Nanobody edits against archaeal Gar1

The target is the H/ACA RNA-protein complex protein Gar1 from an Archaeoglobi archaeon: MTVENNRRRKGKKRGKFRKLGTVLGMSSQRNLIVRMECSEIPKLNSQVFDKRKRRIGFIFDIIGPVSGPYAVVKCEIPPEEVKDEILYVW

The starting nanobody, numbered sequentially rather than by an antibody scheme: EVQLVESGGGLVQPGGSLRLSCAASGYTVSTYHSGWYRQAPGKGREFVAAIIVDGLTVYADSVKGRFTISRDNSKNTVYLQMNSLRAEDTAVYYCAARKPRAYLFYYWGQGTQVTVSS

Predicted starting complex, target first:
Amino acid sequence: MTVENNRRRKGKKRGKFRKLGTVLGMSSQRNLIVRMECSEIPKLNSQVFDKRKRRIGFIFDIIGPVSGPYAVVKCEIPPEEVKDEILYVW
Amino acid sequence: EVQLVESGGGLVQPGGSLRLSCAASGYTVSTYHSGWYRQAPGKGREFVAAIIVDGLTVYADSVKGRFTISRDNSKNTVYLQMNSLRAEDTAVYYCAARKPRAYLFYYWGQGTQVTVSS
């Protein structure tokens, strides 16, 4: 039981850099809307990165339909510095 | 108690317009994410539009450019302005609200019927 849980947790927290989705919009209040294009929905507070692995913020919320949800990303850098159309989670 | 009451539905010709209202009570509308969903006969509930706490909006591709979600905090009300209506927009429209960072717990209104036909 503990061994199985440990292996599942290790596999689950693989640390793979993967696509979150496409930025659809941003606000002056440091929020982005991202159309999610990932098979596994990240947990709230998951870190969000640009293609150069610079941390730009975190998943603040998940909204919309189950089959195609949107992520609300809270930026930790100025939103105008978010140049990439595609964002990632790790 | 959180309550959402939709109004403004009806029968309209293709190309016409309707404005739906969602009167919220039991909470301050600007402190929740708000949205509109719709359900046509025999189909599942489909996302239409959302406005998050800070005012940023998102739309389903099928309605983008034709529908506008907005809110009036002084009236504690969320709106959906629907322009250039098509037959495929025929559905029961539901207002939805969700507290930020609450798991997938939505409050729903009772729905208002929108029928687009000649």

All structures here are computed, and the effect of each edit is inferred from a predicted interface rather than measured.

Trial 1 makes L56Q in CDR2, and the edit is expected to reduce affinity sharply. In the parent, here the starting design, Leu56 lies against the target's Met26, Ser27, Asn31, Leu32 and Ile33. With Gln56, the nanobody cannot be placed reliably on the target. The longer, polar side chain probably gives up leucine's snug fit without finding suitable hydrogen bonds in return.

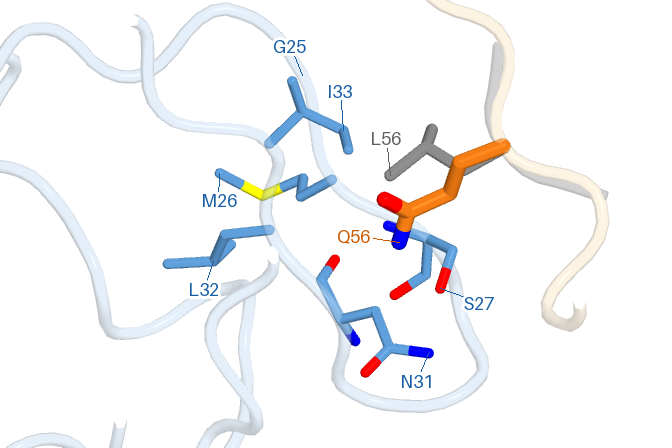
L56Q overlaid on the parent's pose near the target's Met26, Ser27, Asn31 and Ile33, with the old side chain gray, the new one orange and target residues blue. These views use one predicted model apiece and draw its polar contacts as dashes; a bond that most other predictions lack is treated as absent in the text.

Trial 2 combines L56V+V58L+R101P, and the predicted effect is strongly negative. The edits shorten Leu56, enlarge its CDR2 neighbor Val58 where it meets the target's Ile33 and Tyr70, and remove Arg101 from CDR3. That arginine hydrogen-bonds to the target's Asn45 and Phe60 backbone, and its own backbone bonds to the target's Asp61. Proline has neither a polar side chain nor a backbone NH, but with no dependable model of the complex, the blame cannot be divided.

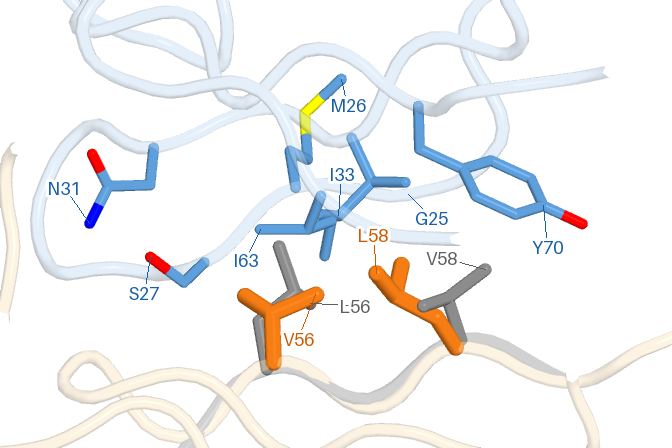
L56V and V58L overlaid on the parent's pose, near the target's Met26, Ile33 and Tyr70.

In trial 3, I52W is predicted to destabilize the complex severely. Ile52, in CDR2, rests on Ile33 and Val72, hydrophobic residues on the target's strands. Tryptophan keeps the hydrophobic character, yet the binding mode becomes uncertain, which suggests that the space is too small for an indole ring.

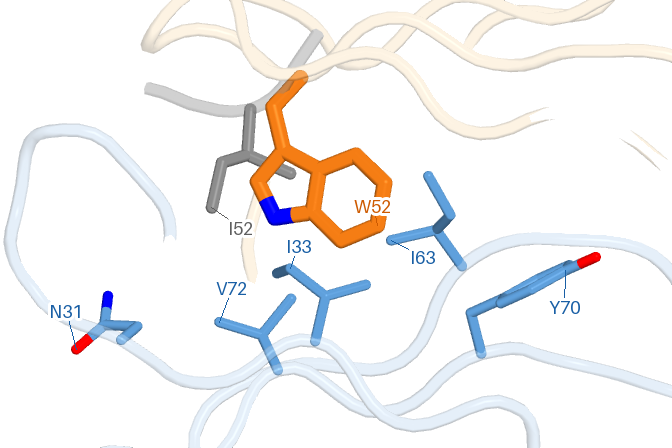
I52W near the target's Ile33, Tyr70 and Val72.

Trial 4, D54Y+P100V+R101L, underperforms badly in silico. In the parent, Asp54 of CDR2 hydrogen-bonds to the target's Ser27 and Asn31, while Pro100 and Arg101 of CDR3 lie on the target's Phe60. The variant exchanges charged, hydrogen-bonding side chains for greasier ones in both loops and has no well-defined position on the target. Either loss could explain that, as could the removal of the rigid proline.

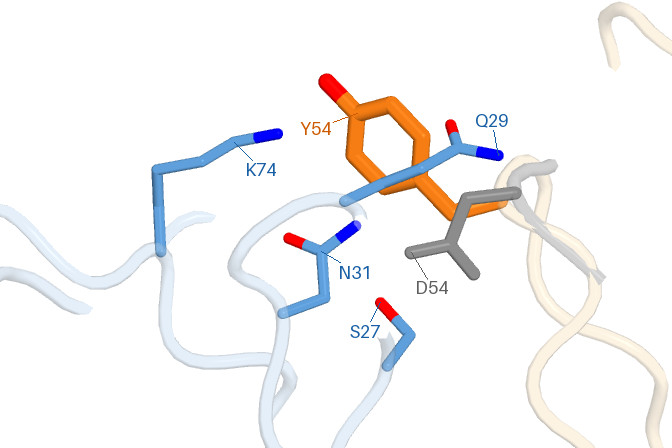
D54Y overlaid on the parent's pose, beside the target's Ser27, Gln29, Asn31 and Lys74.

Trial 5 tests R98K in CDR3, which is expected to enhance affinity. Lys98 keeps the arginine's salt bridge to the target's Asp61 but drops its hydrogen bond to the Ile62 backbone. Elsewhere, the nanobody's Tyr37 gains contact with the target's Pro65, and its Leu104 with Ile62. The slimmer side chain may let these neighbors settle closer. This variant becomes the parent.

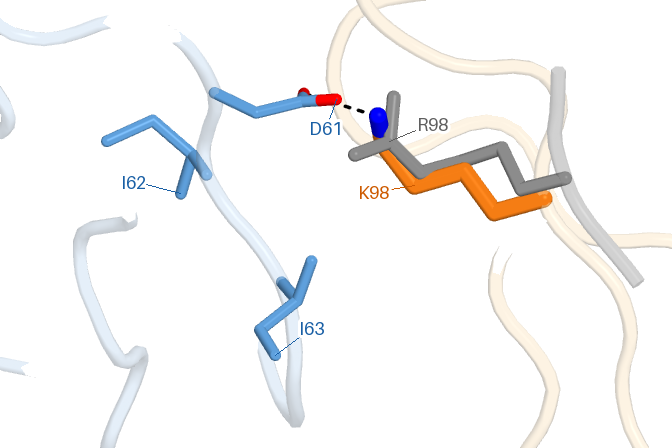
R98K beside the target's Asp61, Ile62 and Ile63.

For trial 6, D54A+Y59Q+P100Y, the predicted effect is large and negative. Ala54 cannot make the aspartate's hydrogen bonds to the target's Ser27 and Asn31, and nearby Leu56 loses touch with the target's Gly25. Gln59, at the end of CDR2, gives up a marginal contact with the target's Tyr70. The new ring at position 100 does reach the target's Phe60, without rescuing the design. The lost hydrogen bonds are the likeliest cost, though the trial does not isolate them.

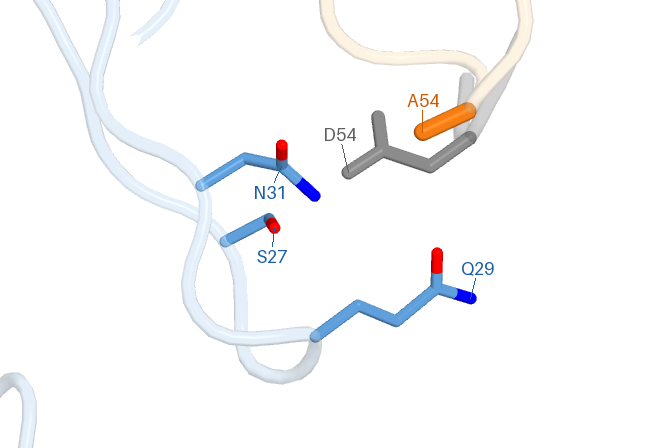
D54A beside the target's Ser27, Gln29 and Asn31.

Trial 7 applies D54N+L56Q+Y103I and is predicted to destabilize the complex greatly. Asn54 removes the charge facing the target's Ser27 and Asn31, and Ile103 replaces a CDR3 ring that leans on the target's Ile41. No trustworthy arrangement emerges. Because L56Q was already damaging alone, the result says little about its companions.

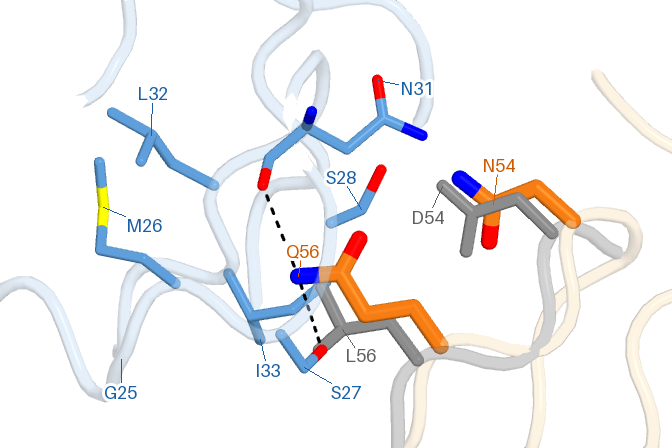
L56Q and D54N near the target's Met26, Ser27, Asn31 and Ile33.

K98V, the edit in trial 8, underperforms the parent in silico. The salt bridge from Lys98 to the target's Asp61 disappears, and the short valine only grazes Ile63. The nanobody's Tyr103 picks up the target's Leu44, but its framework Lys64 comes near the target's Arg35, a like charge. Valine seems to surrender a polar interaction while supplying too little in its place.

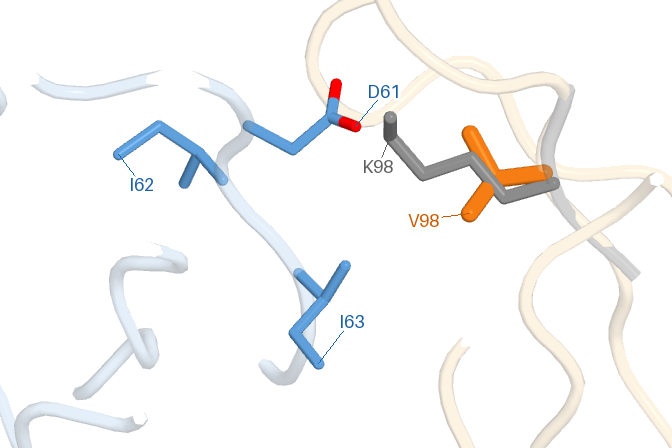
K98V beside the target's Asp61, Ile62 and Ile63.

Trial 9 introduces L56F+R101Y+Y103F, and a steep reduction in affinity is expected. Phe56 covers the same target residues as leucine, but the nanobody's Ile52 comes away from Ile33 and Val72, perhaps because the ring props CDR2 off the surface. Tyr101 keeps the hydrogen bond to the target's Asn45 while losing the one to the Phe60 backbone and the contact with Leu44. Phe103 no longer holds the target's Ile41. Both loops are disturbed, so no single cause stands out.

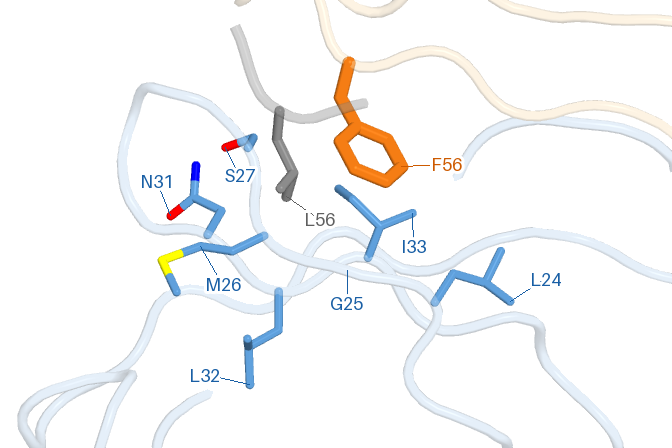
L56F against the target's Gly25, Met26, Ser27 and Ile33.

Trial 10, L56D+K98D+Y106T, is predicted to stabilize the complex. The nanobody shifts on the target, so the new side chains meet changed surroundings. Asp56 trades leucine's nonpolar contacts for hydrogen bonds to the target's Ser27 and Asn31, whose hydroxyl and amide suit a short carboxylate. Asp98 gives up the salt bridge to the target's Asp61, instead lying against Ile63 and bonding to the Gly64 backbone. Thr106, in CDR3, keeps the tyrosine's hydrogen bond to that same glycine.

In the framework, Tyr37 now meets the target's Tyr70, and Phe47 moves from the target's Pro65 to Ile33. The gain may come from this reseating as a whole, and it cannot be credited to one edit. All three pass into the new parent.

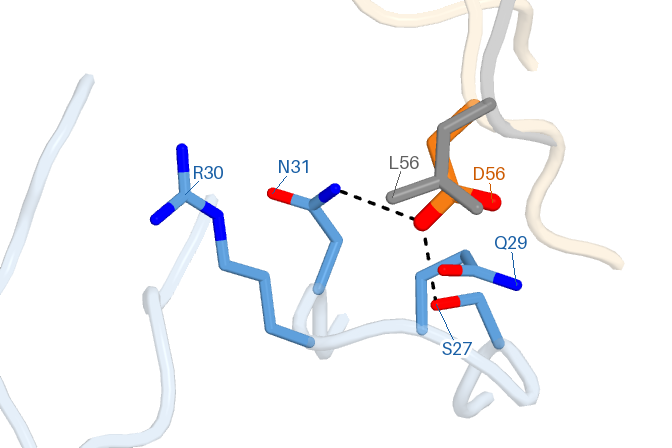
L56D beside the target's Ser27, Gln29 and Asn31, with the previous nanobody overlaid on the new pose.

With V58I+P100I+L104N, trial 11 falls far short of the parent in silico. Val58 now sits against the target's Gly25, Met26, Asn31 and Ile33, where an extra carbon may crowd it. Pro100 hardly contacts the target but may help shape CDR3. Leu104 spans the target's Ile62, Ile63, Val66 and Pro69, a hydrophobic patch that asparagine would match poorly. These remain possibilities, since the variant cannot be modelled convincingly in the complex.

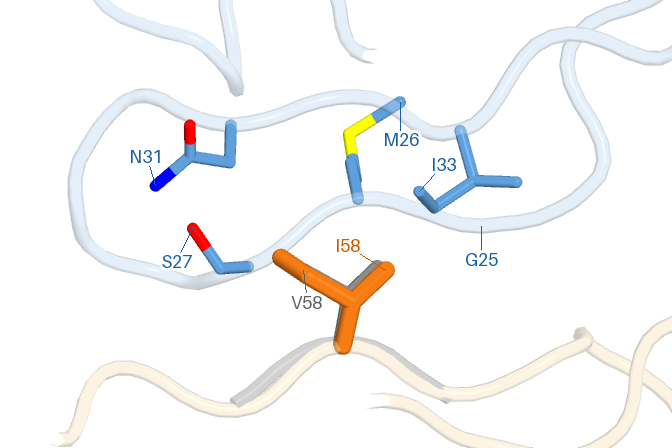
V58I overlaid on the parent's pose, near the target's Gly25, Met26, Asn31 and Ile33.

Trial 12 makes T57L, and the predicted effect is neutral. Threonine and leucine alike only brush the target's Ser27, so this CDR2 side chain appears to contribute little despite lying between two interface residues. The parent keeps Thr57.

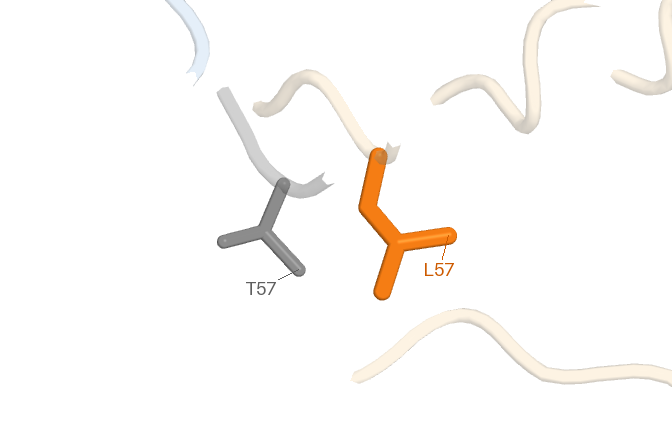
T57L, with no target residue close enough to be drawn.

Trial 13 brings V53I+L104P+F105K, a set expected to enhance affinity. In CDR2, Ile53 reaches the target's Phe60, which valine scarcely met, adding nonpolar contact with an aromatic ring. In CDR3, Pro104 abandons leucine's hydrophobic contacts and its backbone hydrogen bond to the target's Ile62, retaining only a light touch on Val66. The neighboring Tyr103 leaves the target's Ile41 and Pro42 for Pro69. Neither Phe105 nor Lys105 engages the target consistently. The contacts alone do not explain a net gain, although proline may stiffen the loop usefully. The three edits are carried forward together.

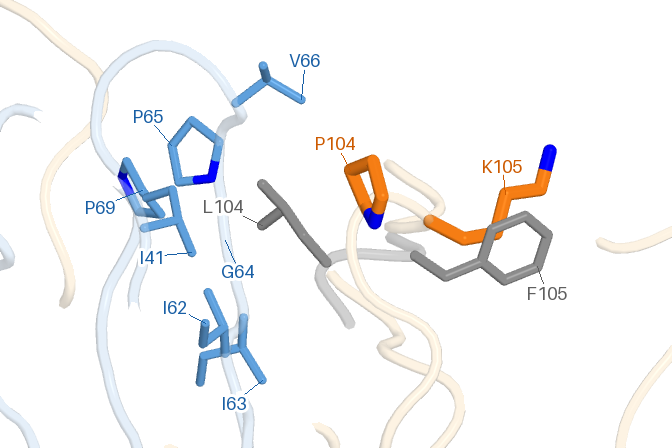
L104P and F105K near the target's Ile62, Val66 and Pro69.

Trial 14, D56L+Y59I+Y103F, has a negative predicted effect. Leu56 recovers its old contacts along the target's Gly25 to Ser27 and Ile33, at the price of the aspartate's hydrogen bonds. Ile59 loses the tyrosine's faint contact with the target, while Phe103 adds Ile41 and Val66 to its partners. The framework loosens, with Tyr37 leaving the target's Gly64 and Tyr70, and Phe47 leaving Ile33. The added hydrophobic contact in the loops apparently does not cover these losses.

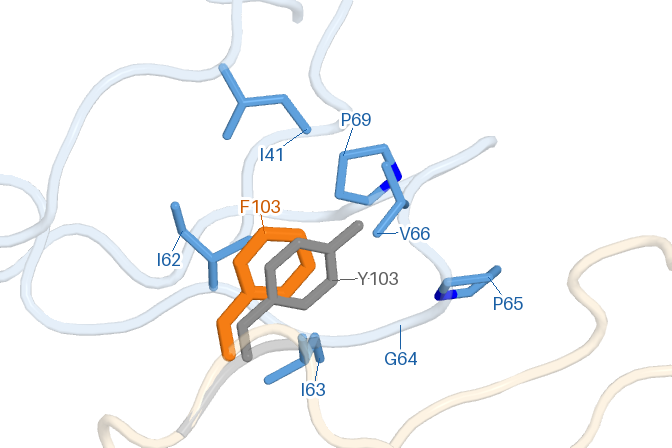
Y103F among the target's Ile41, Ile62, Val66 and Pro69.

In trial 15, A102Y is expected to leave affinity about the same. This CDR3 position only skims the target's Asp61 with either residue, so the ring probably points away from the interface. The edit is not kept.

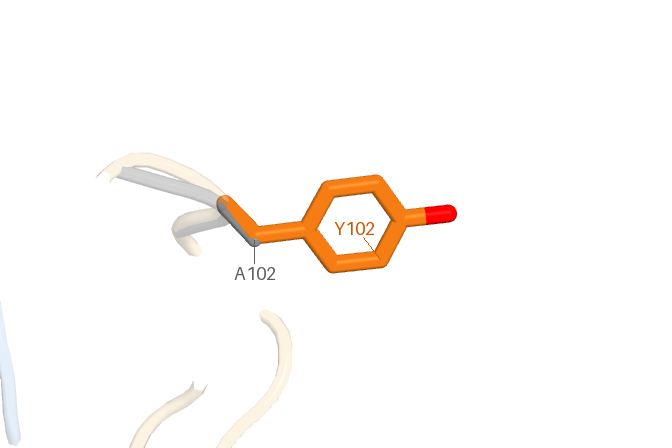
A102Y, with no target residue near enough to appear.

T106I, in trial 16, performs on a par with the parent in silico. Isoleucine replaces the threonine's hydrogen bond to the target's Gly64 backbone with nonpolar contact. Meanwhile, the nanobody's Tyr103 forms its own bond to that backbone and touches the target's Ile41 and Ile63, which may offset the loss. Thr106 stays.

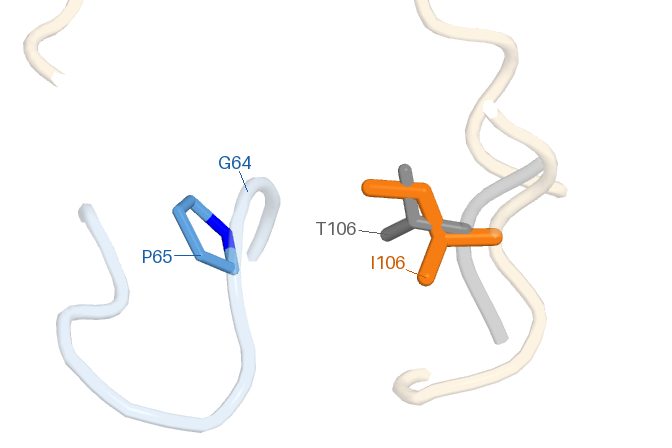
T106I beside the target's Gly64 and Pro65.

Trial 17 combines H33N+D56L+K105F and is predicted to destabilize the complex substantially. Asn33, in CDR1, preserves the histidine's hydrogen bond to the target's Asp61 and its contact with Ile63, and position 105 remains away from the target. Leu56 again forfeits the aspartate's hydrogen bonds. The nanobody shifts, detaching its Tyr37 and Phe47 from the target's Tyr70. The resemblance to trial 14 suggests that Asp56 helps hold the framework in place, though neither trial changes it alone.

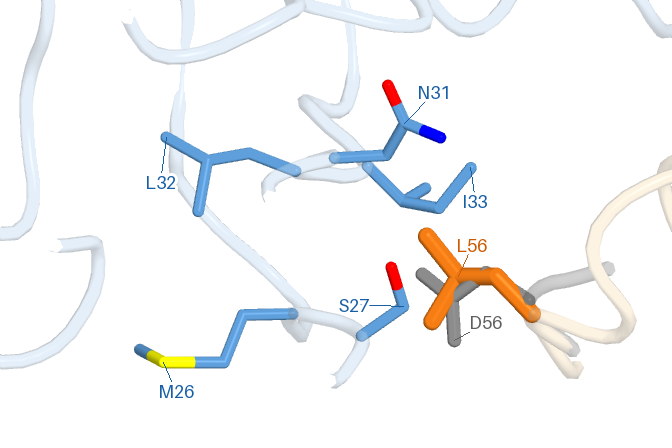
D56L near the target's Met26, Ser27, Asn31 and Ile33, with the parent overlaid on the new pose.

For D56A+R101I+A102I in trial 18, affinity is expected to fall a long way. Ala56 still touches the target's Gln29 but cannot bond to Ser27 or Asn31, and Asp54 also loses its bond to Asn31. Ile101 keeps only the contact with the target's Leu44, shedding the arginine's interactions with Asn45, Phe60 and Asp61. Ile102 finds no lasting partner. Stripping polar anchors from both loops is the probable cause.

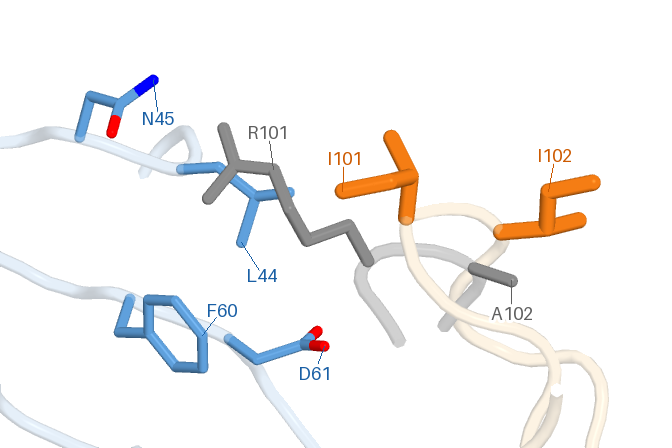
R101I and A102I near the target's Leu44, Asn45, Phe60 and Asp61.

Trial 19, D56N+V58I+Y103F, underperforms in silico. Asn56 is nearly the same shape as aspartate, yet it makes neither hydrogen bond to the target's Ser27 and Asn31, hinting that the carboxylate matters. Asp54 loses its bond to Asn31 too, and Ile58 slides off the target's Gly25 and Met26 toward Asn31. Phe103 adds contact with the target's Ile63 and Val66, but as in trial 14, broader contact here does not bring a better overall prediction.

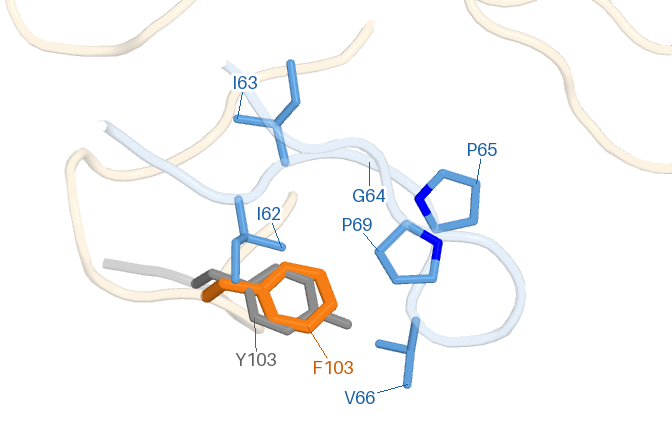
Y103F among the target's Ile62, Ile63, Val66 and Pro69.

The best design is the one from trial 13. It differs from the start by V53I+L56D+R98D+L104P+F105K+Y106T, has a confidently modelled interface, and far outperforms the starting nanobody in silico.

Its sequence is: EVQLVESGGGLVQPGGSLRLSCAASGYTVSTYHSGWYRQAPGKGREFVAAIIIDGDTVYADSVKGRFTISRDNSKNTVYLQMNSLRAEDTAVYYCAADKPRAYPKTYWGQGTQVTVSS

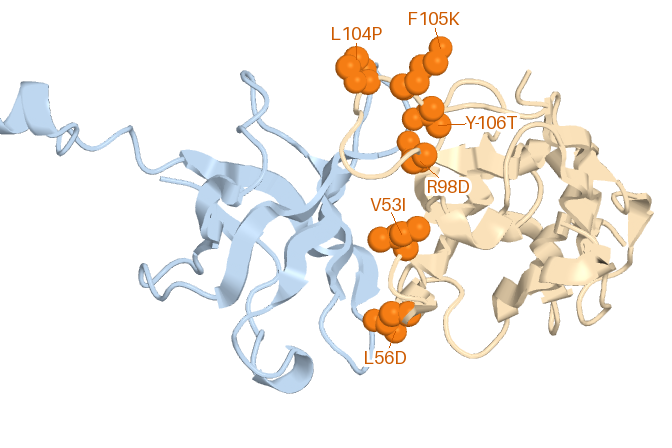
The final complex, with the target pale blue, the nanobody pale orange and the side chains that differ from the start shown as orange spheres.

The predictions favor a binder that offers short acidic side chains to the target's Ser27 and Asn31. Asp56 hydrogen-bonds to both, while Asp54 bonds to Asn31 and pairs with the target's Lys74. Around them, modest aliphatic residues suit the target's strands: Ile52 on Val72, Ile53 on Phe60, and Val58 on Gly25, Met26 and Ile33. Tryptophan at 52 and glutamine at 56 are each strongly disfavored on their own in the starting design, and both variants that enlarge position 58 with isoleucine, like the one with leucine, fare worse alongside other edits.

Along the target's stretch from Phe60 to Pro65, the predictions favor keeping His33 against Asp61 and Arg101 across Leu44, Asn45 and Phe60. Every variant lacking Arg101 does much worse, though always with other changes. Position 98 does better with a charged residue, lysine in the original pose or aspartate in the shifted one, and valine is a poor substitute for the lysine. The framework aromatics Tyr37, Phe47 and Trp108 together cover the target's Ile33, Gly64, Pro65 and Tyr70, and edits that pull them away are best avoided. The substitutions tried alone at 57, 102 and 106 change little, and extra hydrophobic contact in CDR3 is not predicted to compensate for lost hydrogen bonds in CDR2.